# A minibinder against an alphaproteobacterial antibiotic biosynthesis monooxygenase

The binder covered a surface of the antibiotic biosynthesis monooxygenase formed by a long loop and the helices beside it. Phenylalanine, proline and valine side chains made up its hydrophobic middle, with lysines, an arginine and acidic residues around the edge. All structures and binding changes described here are a computational model's predictions, and none was observed experimentally.

Target sequence: MIDETPSSGPILRMFQVRTKPGRAAELIGKFGVTSAKVVRGHPGNQGYFYGYGVGSNEDYVVFTSVWRDLEAVKARFGDAWRESFLPPGYEDLIEDCSIHHIDVGSGWHVDLARDI

Starting binder, 94 residues: GLKEMIEFAKQNFPTRKQYQKIFQGLHRILKEAKKLSKKEAKEIKKAAKELVLILKKRLEESGKEKKWPLINEFIEEYLEALSDNDEAFNELIN

Computed backbone of the complex, before any changes:
């Protein structure tokens, strides 16, 4: 085991939304185009994923982007990186939203080698 | 409306949240303009372009381009879409 000082990253930038009734599919469509363009290919971005809530969460959707470190997040989102920045048009689909940043540097694991 | 946004931008340095609200309103106006006559839509797009040019000037004068990179990028996207580029315009408002 290598005992290194914990560093900032990878960072999950989690954008969590309760949409207006019946608007989740429309916002998911915008996640795949507009939100993806905001993050994909920018320095330090390692990917993104998004999806619907399940069960009683039909109007709940989440867009999560993955970043090498917090500096990459700050470089992309600027001084107000702690706040959401809504691309134009998102406001008409959203009842509530929040943004959270999670450092997963010590707790990260993904198994993609099996059928799931 | 659009005239009020132009007057505001001429007289003020918008905050980050005011930029966001202006782009929200502009998006709605342009989306509705798509359903008007060609002449009416052209006049709305012309006024919208005036607004975005003023917003660009205010952002440059405030020195916030790097501090608010998404606002800076939306300004450039809107300018492209409002410069006789139907493909960019349709992408912007869909």
């Amino acid at each position: 085991m290598i005992d290194e000082t914990p560093s900032s990253g990878p960072i999950l930038r989690m954008f969590q939304v309760r949409t207006k009734p019946g608007r989740a599919a429309e916002l998911i469509g915008k996640f795949g185009v507009t939100s993806a363009k905001v993050v994909r290919g920018h320095p330090g971005n390692q990917g993104y994923f998004y999806g619907y809530g399940v069960g009683s969460n039909e109007d709940y959707v989440v867009f999560t982007s993955v970043w090498r470190d917090l500096e990459a997040v700050k470089a992309r989102f600027g001084d107000a990186w702690r706040e959401s920045f809504l691309p134009p048009g998102y406001e008409d689909l959203i009842e509530d939203c929040s943004i959270h940043h999670i450092d997963v540097g010590s707790g990260w694991h993904v198994d993609l080698a099996r059928d799931i | 409306g659009l005239k009020e946004m132009i007057e505001f931008a001429k007289q003020n340095f918008p905050t980050r949240k005011q930029y966001q609200k202006i782009f929200q309103g502009l998006h709605r106006i342009l989306k509705e303009a798509k359903k008007l006559s060609k002449k009416e839509a052209k006049e709305i797009k012309k006024a919208a372009k005036e607004l975005v040019l003023i917003l660009k000037k205010r952002l440059e004068e405030s020195g916030k381009e790097k501090k608010w990179p998404l606002i800076n990028e939306f300004i450039e996207e809107y300018l492209e879409a409002l410069s006789d580029n139907d493909e960019a315009f349709n992408e912007l408002i869909n």

The binder faced this surface mainly with its second and fourth helices. Each design made one substitution in the parent sequence, meaning the best binder up to that point, and was compared with it.

## The hydrophobic patch and its borders

L70M replaced a leucine in the binder's fourth helix that lay against the target's V38, F77 and F85. Predicted binding was essentially unchanged, and the parent sequence stayed. Methionine kept V38 and F85 but lost F77, and the salt bridge from binder E77 to target K37 also disappeared. A flexible hydrophobic side chain seemed an adequate stand-in for leucine.

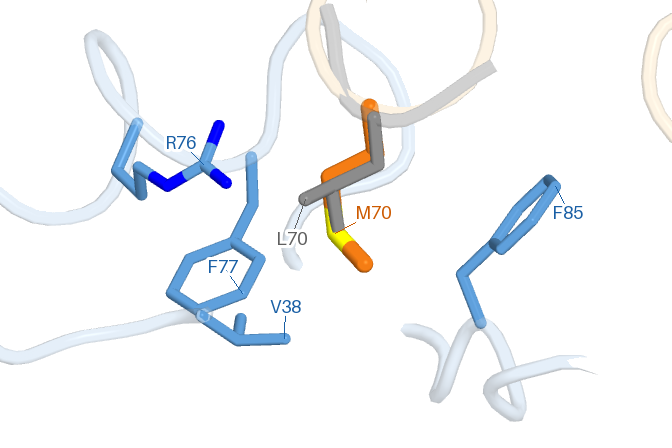
L70M near target V38, R76, F77 and F85, with the old side chain in gray, the new one in orange and the target's residues in blue. Here and below, any dashes link polar atoms that lie close in one sampled model; some don't hold up in repeat predictions, and the text doesn't count them.

In the second helix, Q20M exchanged a glutamine that rested on the target's F85. The design scored about level with the parent sequence and was set aside. Methionine covered the same ring, so a greasier side chain apparently added little. Elsewhere, binder Y78 left target P88, and binder N94 lost its backbone hydrogen bond to target K30.

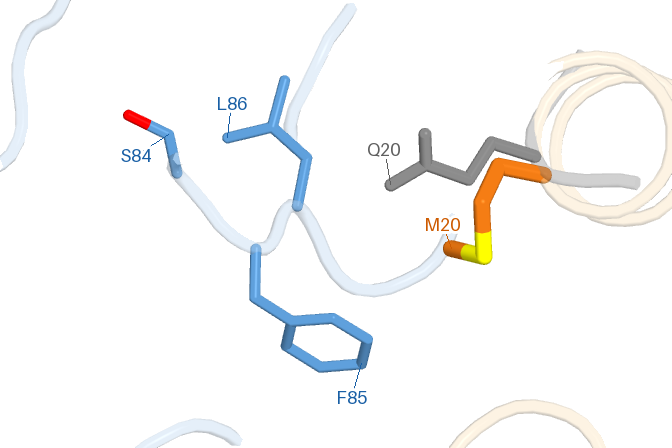
Q20M with the target's S84, F85 and L86.

L70K put a lysine in place of the leucine nestled among the target's V38, F77 and F85. Predicted binding was greatly reduced, and the substitution was dropped. The model could not place this binder on the target with confidence, so its contacts could not be read. Since methionine had been tolerated, the likely problem was the cost of burying a charge among hydrophobic side chains.

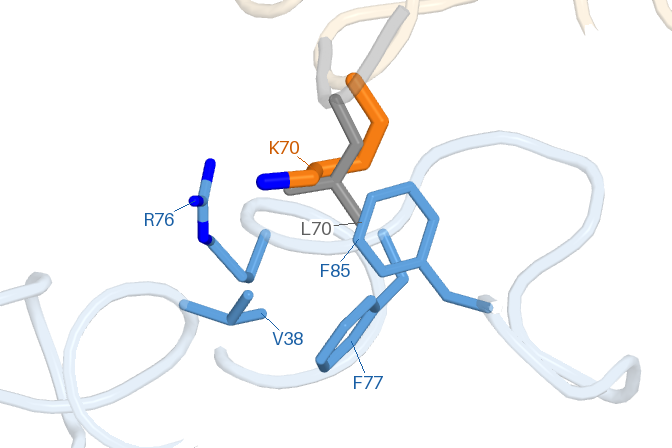
L70K with the target's V38, R76, F77 and F85.

K67M altered the loop before the binder's fourth helix, where lysine touched the target's D79 and shared a backbone-to-backbone hydrogen bond with it. Predicted binding hardly moved, and lysine was retained. Methionine preserved both interactions, suggesting that the main chain mattered more here than the charge. Binder K21 also gained a salt bridge to target E91, and binder Q24 gained hydrogen bonds to the backbone of target L86 and P87, without evident benefit.

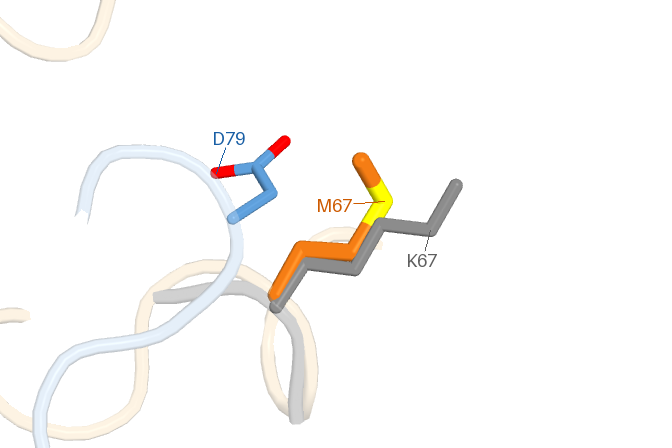
K67M beside the target's D79.

Binder Q24, which lay against the target's E91 and hydrogen-bonded to it, became lysine in Q24K. This design was expected to be a weaker binder and was not kept. Lysine still touched E91, but the hydrogen bond was gone and no salt bridge replaced it. Opposite charges offered no guarantee of a pairing, and glutamine's shorter side chain, ending in an amide, probably fitted the local geometry better.

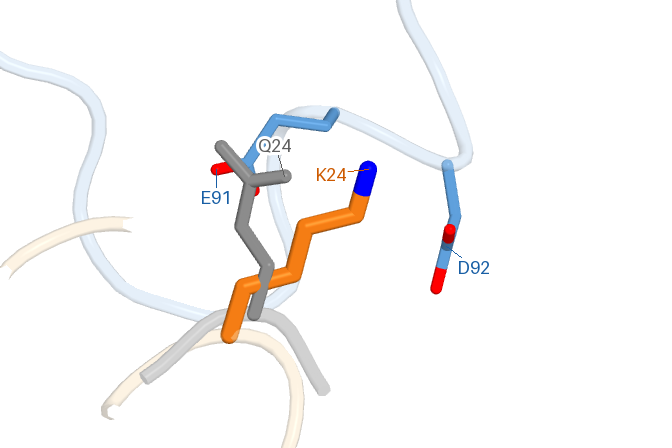
Q24K with the target's E91 and D92.

I71Q made a polar residue of a fourth-helix isoleucine that leaned on the target's F85. The design scored much like the parent sequence, which remained in place. Glutamine only grazed F85, and binder F74 lost target P87. Meanwhile binder Q20 reached target L86, and binder Q24 bonded to the backbone of L86 and P87. These gains may have offset the losses, or the isoleucine may have contributed little.

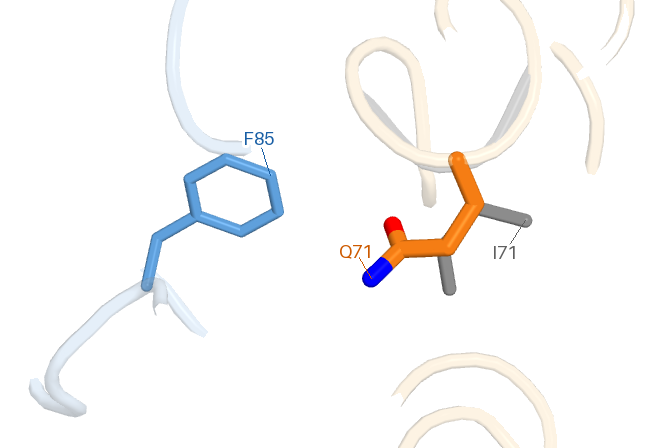
I71Q next to the target's F85.

R16K swapped one positive residue for another in the second helix, where arginine contacted the target's A80 and formed a salt bridge with its E83. Predicted binding was reduced, so arginine stayed. Lysine held on to A80 but missed E83, and binder E77 lost its bridge to target K37. Charge alone appeared insufficient, perhaps because pairing with E83 needed arginine's longer reach and broad guanidinium group.

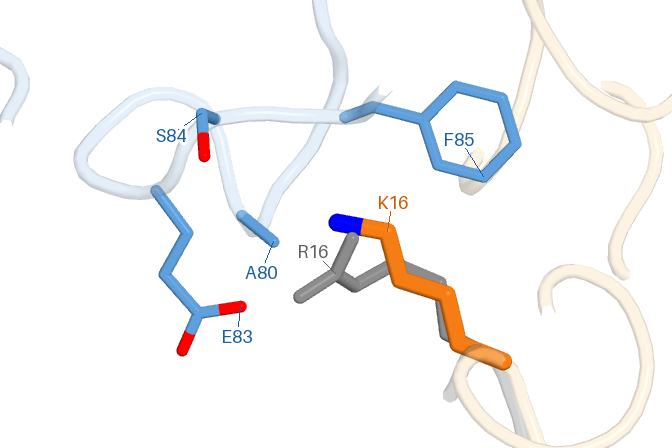
R16K with the target's A80, E83, S84 and F85.

## Along the target's long loop

H27Y enlarged a second-helix histidine that sat over the target's P88 and G89. The design scored far above the parent sequence and took its place. Tyrosine kept both contacts and added a hydrogen bond to target K30. Further along the helix, binder R16 gained contact with target F85 and a hydrogen bond to the backbone of S84, while binder Q20 bonded to the backbone of target L86. The larger ring probably suited the flat proline-glycine surface, with its hydroxyl reaching the neighboring helix and the binder settling more closely along the loop.

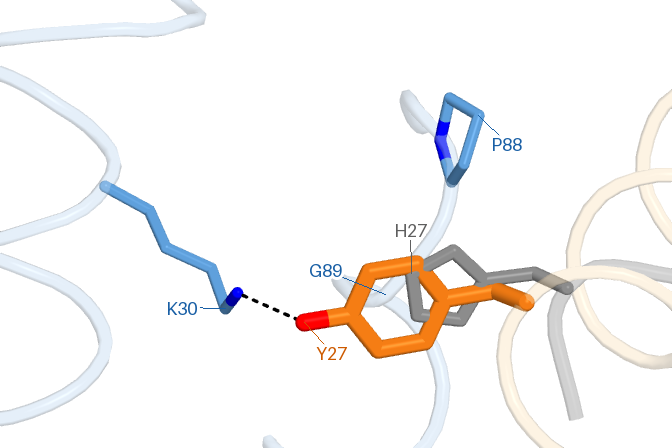
H27Y with the target's K30, P88 and G89.

W68Y changed a binder loop tryptophan that had no consistent contact with the target. Predicted binding was about the same as with H27Y alone, and the substitution was not adopted. Tyrosine merely brushed target A80. Binder Q24 traded contacts with target G89 and D92 for P88 and the backbone of L86 and P87, an apparently even exchange.

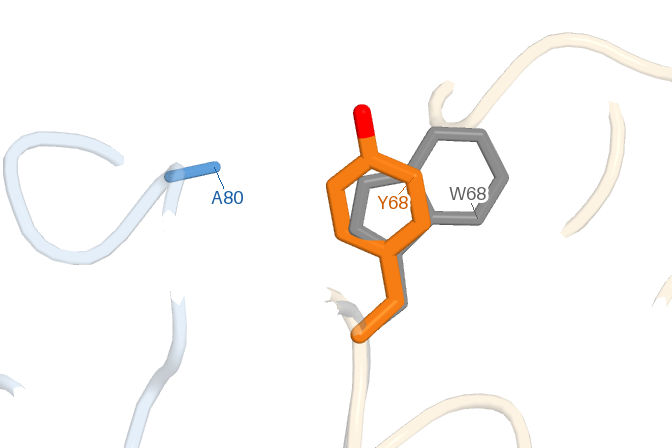
W68Y near the target's A80.

F74W placed a larger ring in the fourth helix, where phenylalanine lay against the target's F85, P87 and P88. The result was expected to be a much weaker binder, and phenylalanine was retained. Tryptophan kept the prolines but touched L86 instead of F85. Binder R16 lost its hydrogen bond to the backbone of target S84, and binder Q20 lost its hold on target L86. The indole probably fitted this space poorly and disturbed how the second helix met the loop.

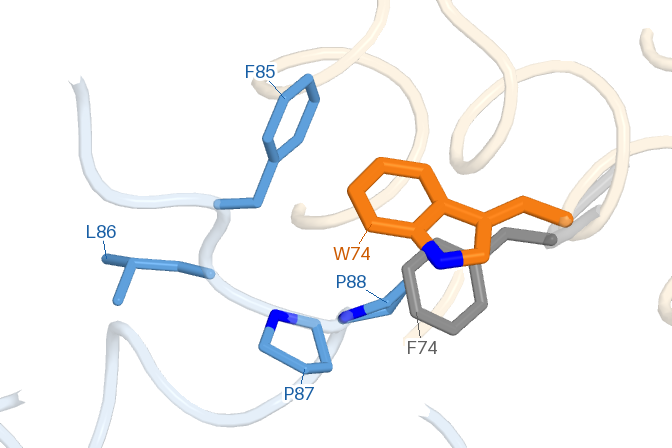
F74W with the target's F85, L86, P87 and P88.

## Between the target's helices and loop

E73F replaced a fourth-helix glutamate that formed a salt bridge with the target's R76. Predicted binding was improved, and the design, carrying both H27Y and E73F, became the parent sequence. Phenylalanine lay against target K37, V38 and R76. Binder F74 now also reached target T34 and V38, and binder P69 reached target R76, although binder N94 lost its backbone hydrogen bond to target K30. Extending the hydrophobic contact over V38 was likely worth more than an exposed salt bridge, which competes with water.

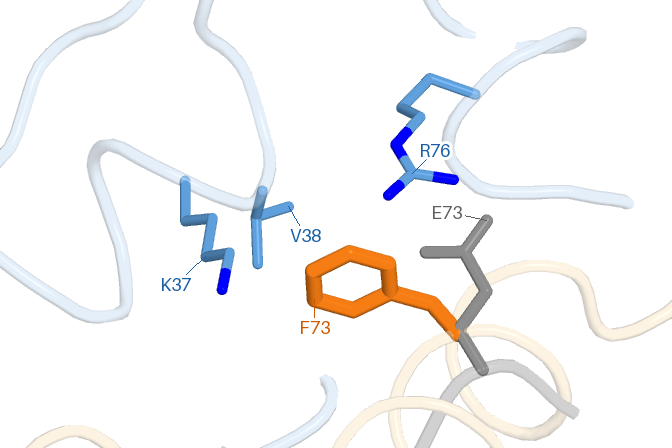
E73F with the target's K37, V38 and R76.

At the binder's C-terminus, N94E converted an asparagine that hydrogen-bonded to the target's K30. The design scored neither clearly above nor below the parent sequence and was left behind. Glutamate formed a salt bridge with the same lysine, but at a presumably mobile, solvated chain end this seemed no more useful than the hydrogen bond.

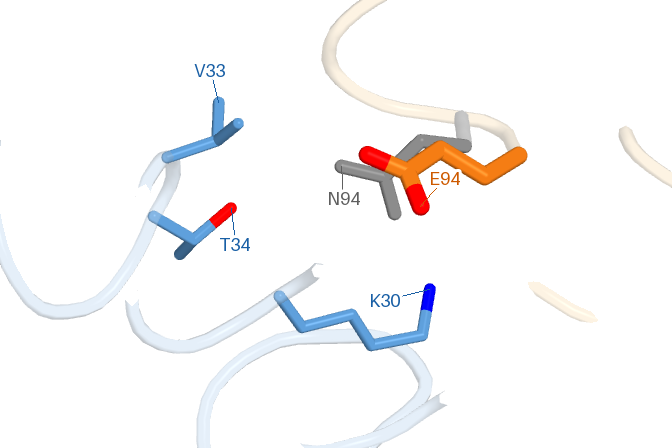
N94E with the target's K30, V33 and T34.

F74M removed the binder ring that by now spanned the target's T34, V38, F85, P87 and P88. Predicted binding was sharply reduced, and the parent sequence stood. Methionine retained only F85 and P88. Binder R16 and Q20 both lost target F85, and R16 lost its bond to the S84 backbone. New contacts from binder L70 to target R76 and from binder N94 to target K30 did not compensate. Taken with the tryptophan result, this suggested a site that required phenylalanine's size and shape as well as its hydrophobicity.

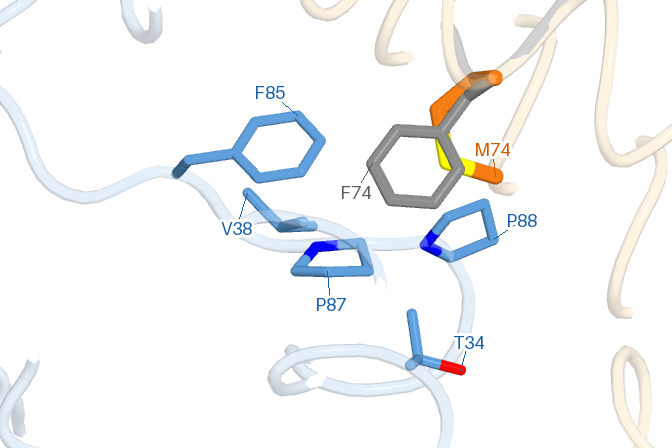
F74M with the target's T34, V38, F85, P87 and P88.

K66N shortened a binder loop lysine that only skimmed the target's G78. There was no appreciable change in predicted binding, and lysine stayed. Asparagine was just as distant from the surface, so neither side chain seemed to take much part in the interface.

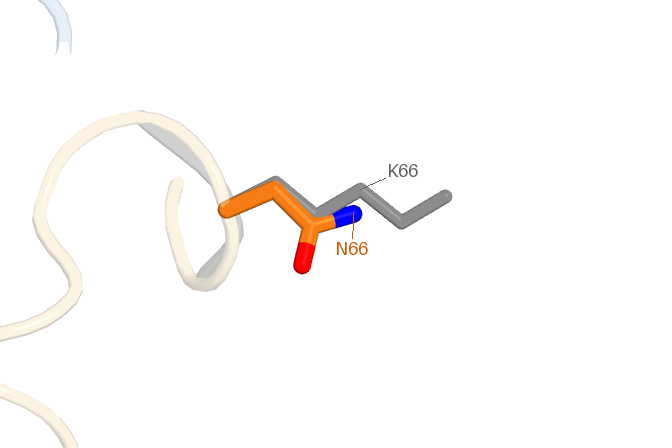
K66N, with no target residue close enough to be drawn.

P69Q replaced the proline at the start of the binder's fourth helix, which sat against the target's R76, F77 and G78. This design scored below the parent sequence and was discarded. Glutamine kept those contacts and even added a hydrogen bond to the backbone of target A75, but binder L70 slipped off target V38. Proline's rigidity may have helped to start the helix and position its hydrophobic face, something the extra bond could not replace.

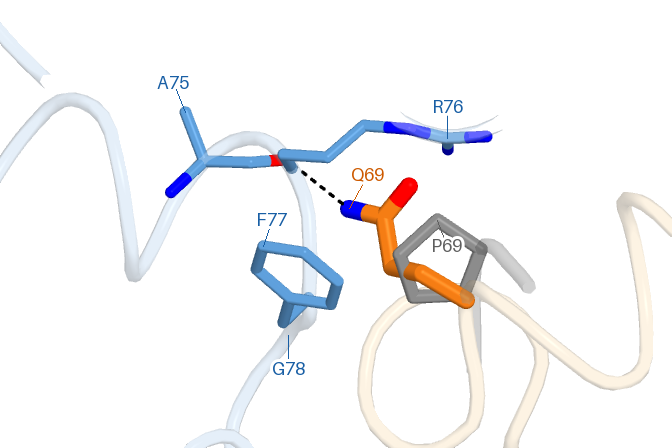
P69Q with the target's A75, R76, F77 and G78.

## The edges of the interface

N94Y put an aromatic ring at the binder's C-terminus in place of the asparagine hydrogen-bonded to target K30. Predicted binding was effectively unchanged, and the substitution was not carried forward. Tyrosine lay on target K30 and V33 and made a backbone hydrogen bond to K30. As with glutamate, new contacts at this probably flexible end seemed to count for little.

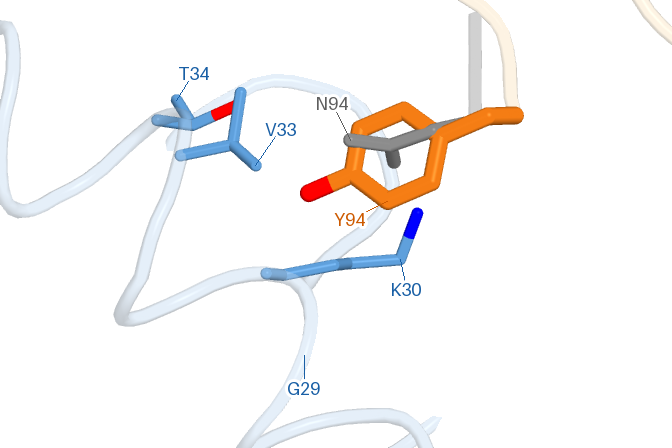
N94Y with the target's G29, K30, V33 and T34.

R16Y replaced the binder arginine that touched the target's A80 and F85, paired with E83 and hydrogen-bonded to the S84 backbone. The design was expected to be a weaker binder than the parent sequence, which was kept. Tyrosine preserved the packing but neither polar interaction, and binder N94 lost its bond to target K30. Both lysine and tyrosine had now missed E83, pointing to that salt bridge as a likely source of arginine's advantage.

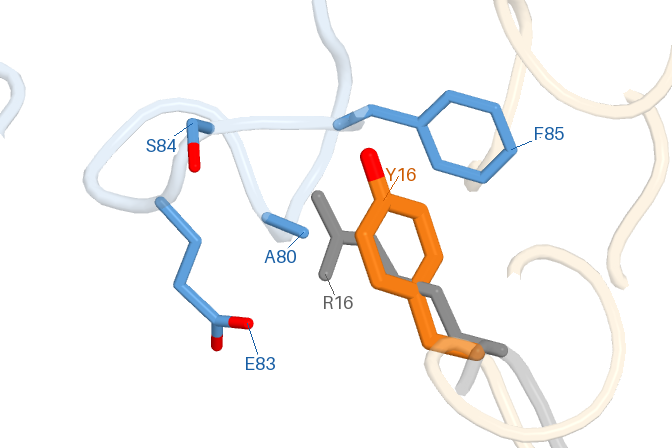
R16Y with the target's A80, E83, S84 and F85.

K17E reversed the charge of the neighboring binder lysine, which had no lasting contact with the target. It scored about the same as the parent sequence and was not taken up. Glutamate came close to the like charge of target E83, but water probably screened the repulsion, or the side chain could turn away.

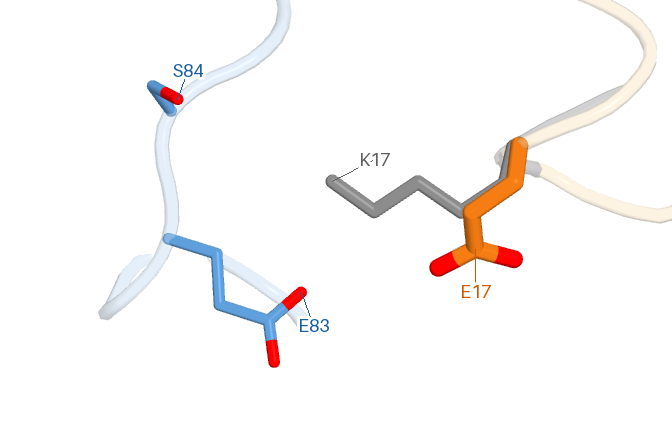
K17E near the target's E83 and S84.

F73Y added a hydroxyl to the binder ring lying against the target's K37, V38 and R76. Predicted binding held roughly steady, and phenylalanine stayed. Tyrosine kept only V38, and binder E77 no longer packed against target K37. That these losses were tolerated suggested that an aromatic ring over V38 was the useful feature at this position.

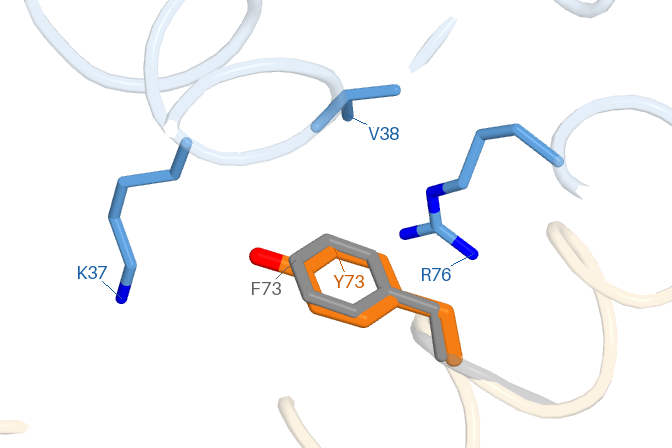
F73Y with the target's K37, V38 and R76.

## The resulting complex

The best design overall carried H27Y and E73F. It scored far above the starting binder, and its interface was predicted with confidence.

Final sequence: GLKEMIEFAKQNFPTRKQYQKIFQGLYRILKEAKKLSKKEAKEIKKAAKELVLILKKRLEESGKEKKWPLINFFIEEYLEALSDNDEAFNELIN

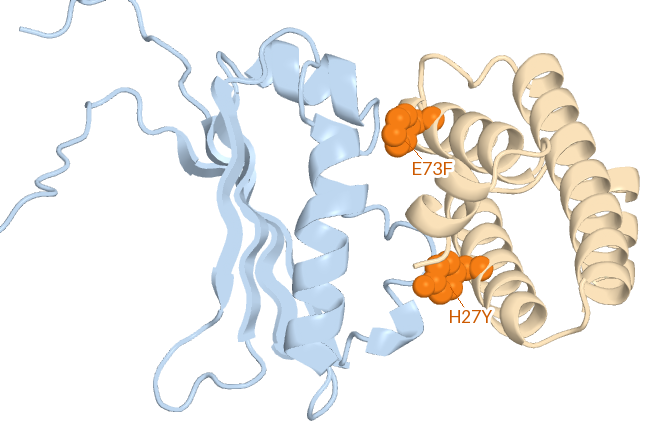
The whole final complex, with the target in pale blue, the binder in pale orange and the side chains that differ from the start as orange spheres.

## What this target wants from a binder

The predictions favored a close-fitting hydrophobic center over the target's V38, F77, F85, P87 and P88. On the binder, that meant phenylalanine at position 74, leucine or methionine at 70, and phenylalanine or tyrosine at 73, with proline at 69 leading into the helix. From the second helix, they favored tyrosine at 27 to cover target P88 and G89 and reach K30, arginine at 16 to pair with target E83, and glutamine at 24 to hydrogen-bond around target E91 and the loop backbone.

The substitutions most to be avoided, by these predictions, were lysine at binder position 70 and tryptophan or methionine at 74. Replacing binder R16, Q24 or P69 carried smaller but clear predicted costs. Binder positions 17, 20, 66, 67, 68, 71 and 94 tolerated what was tried but gained nothing from it. Overall, the model favored well-fitted aromatic rings beside the hydrophobic center over extra contacts at the exposed edge.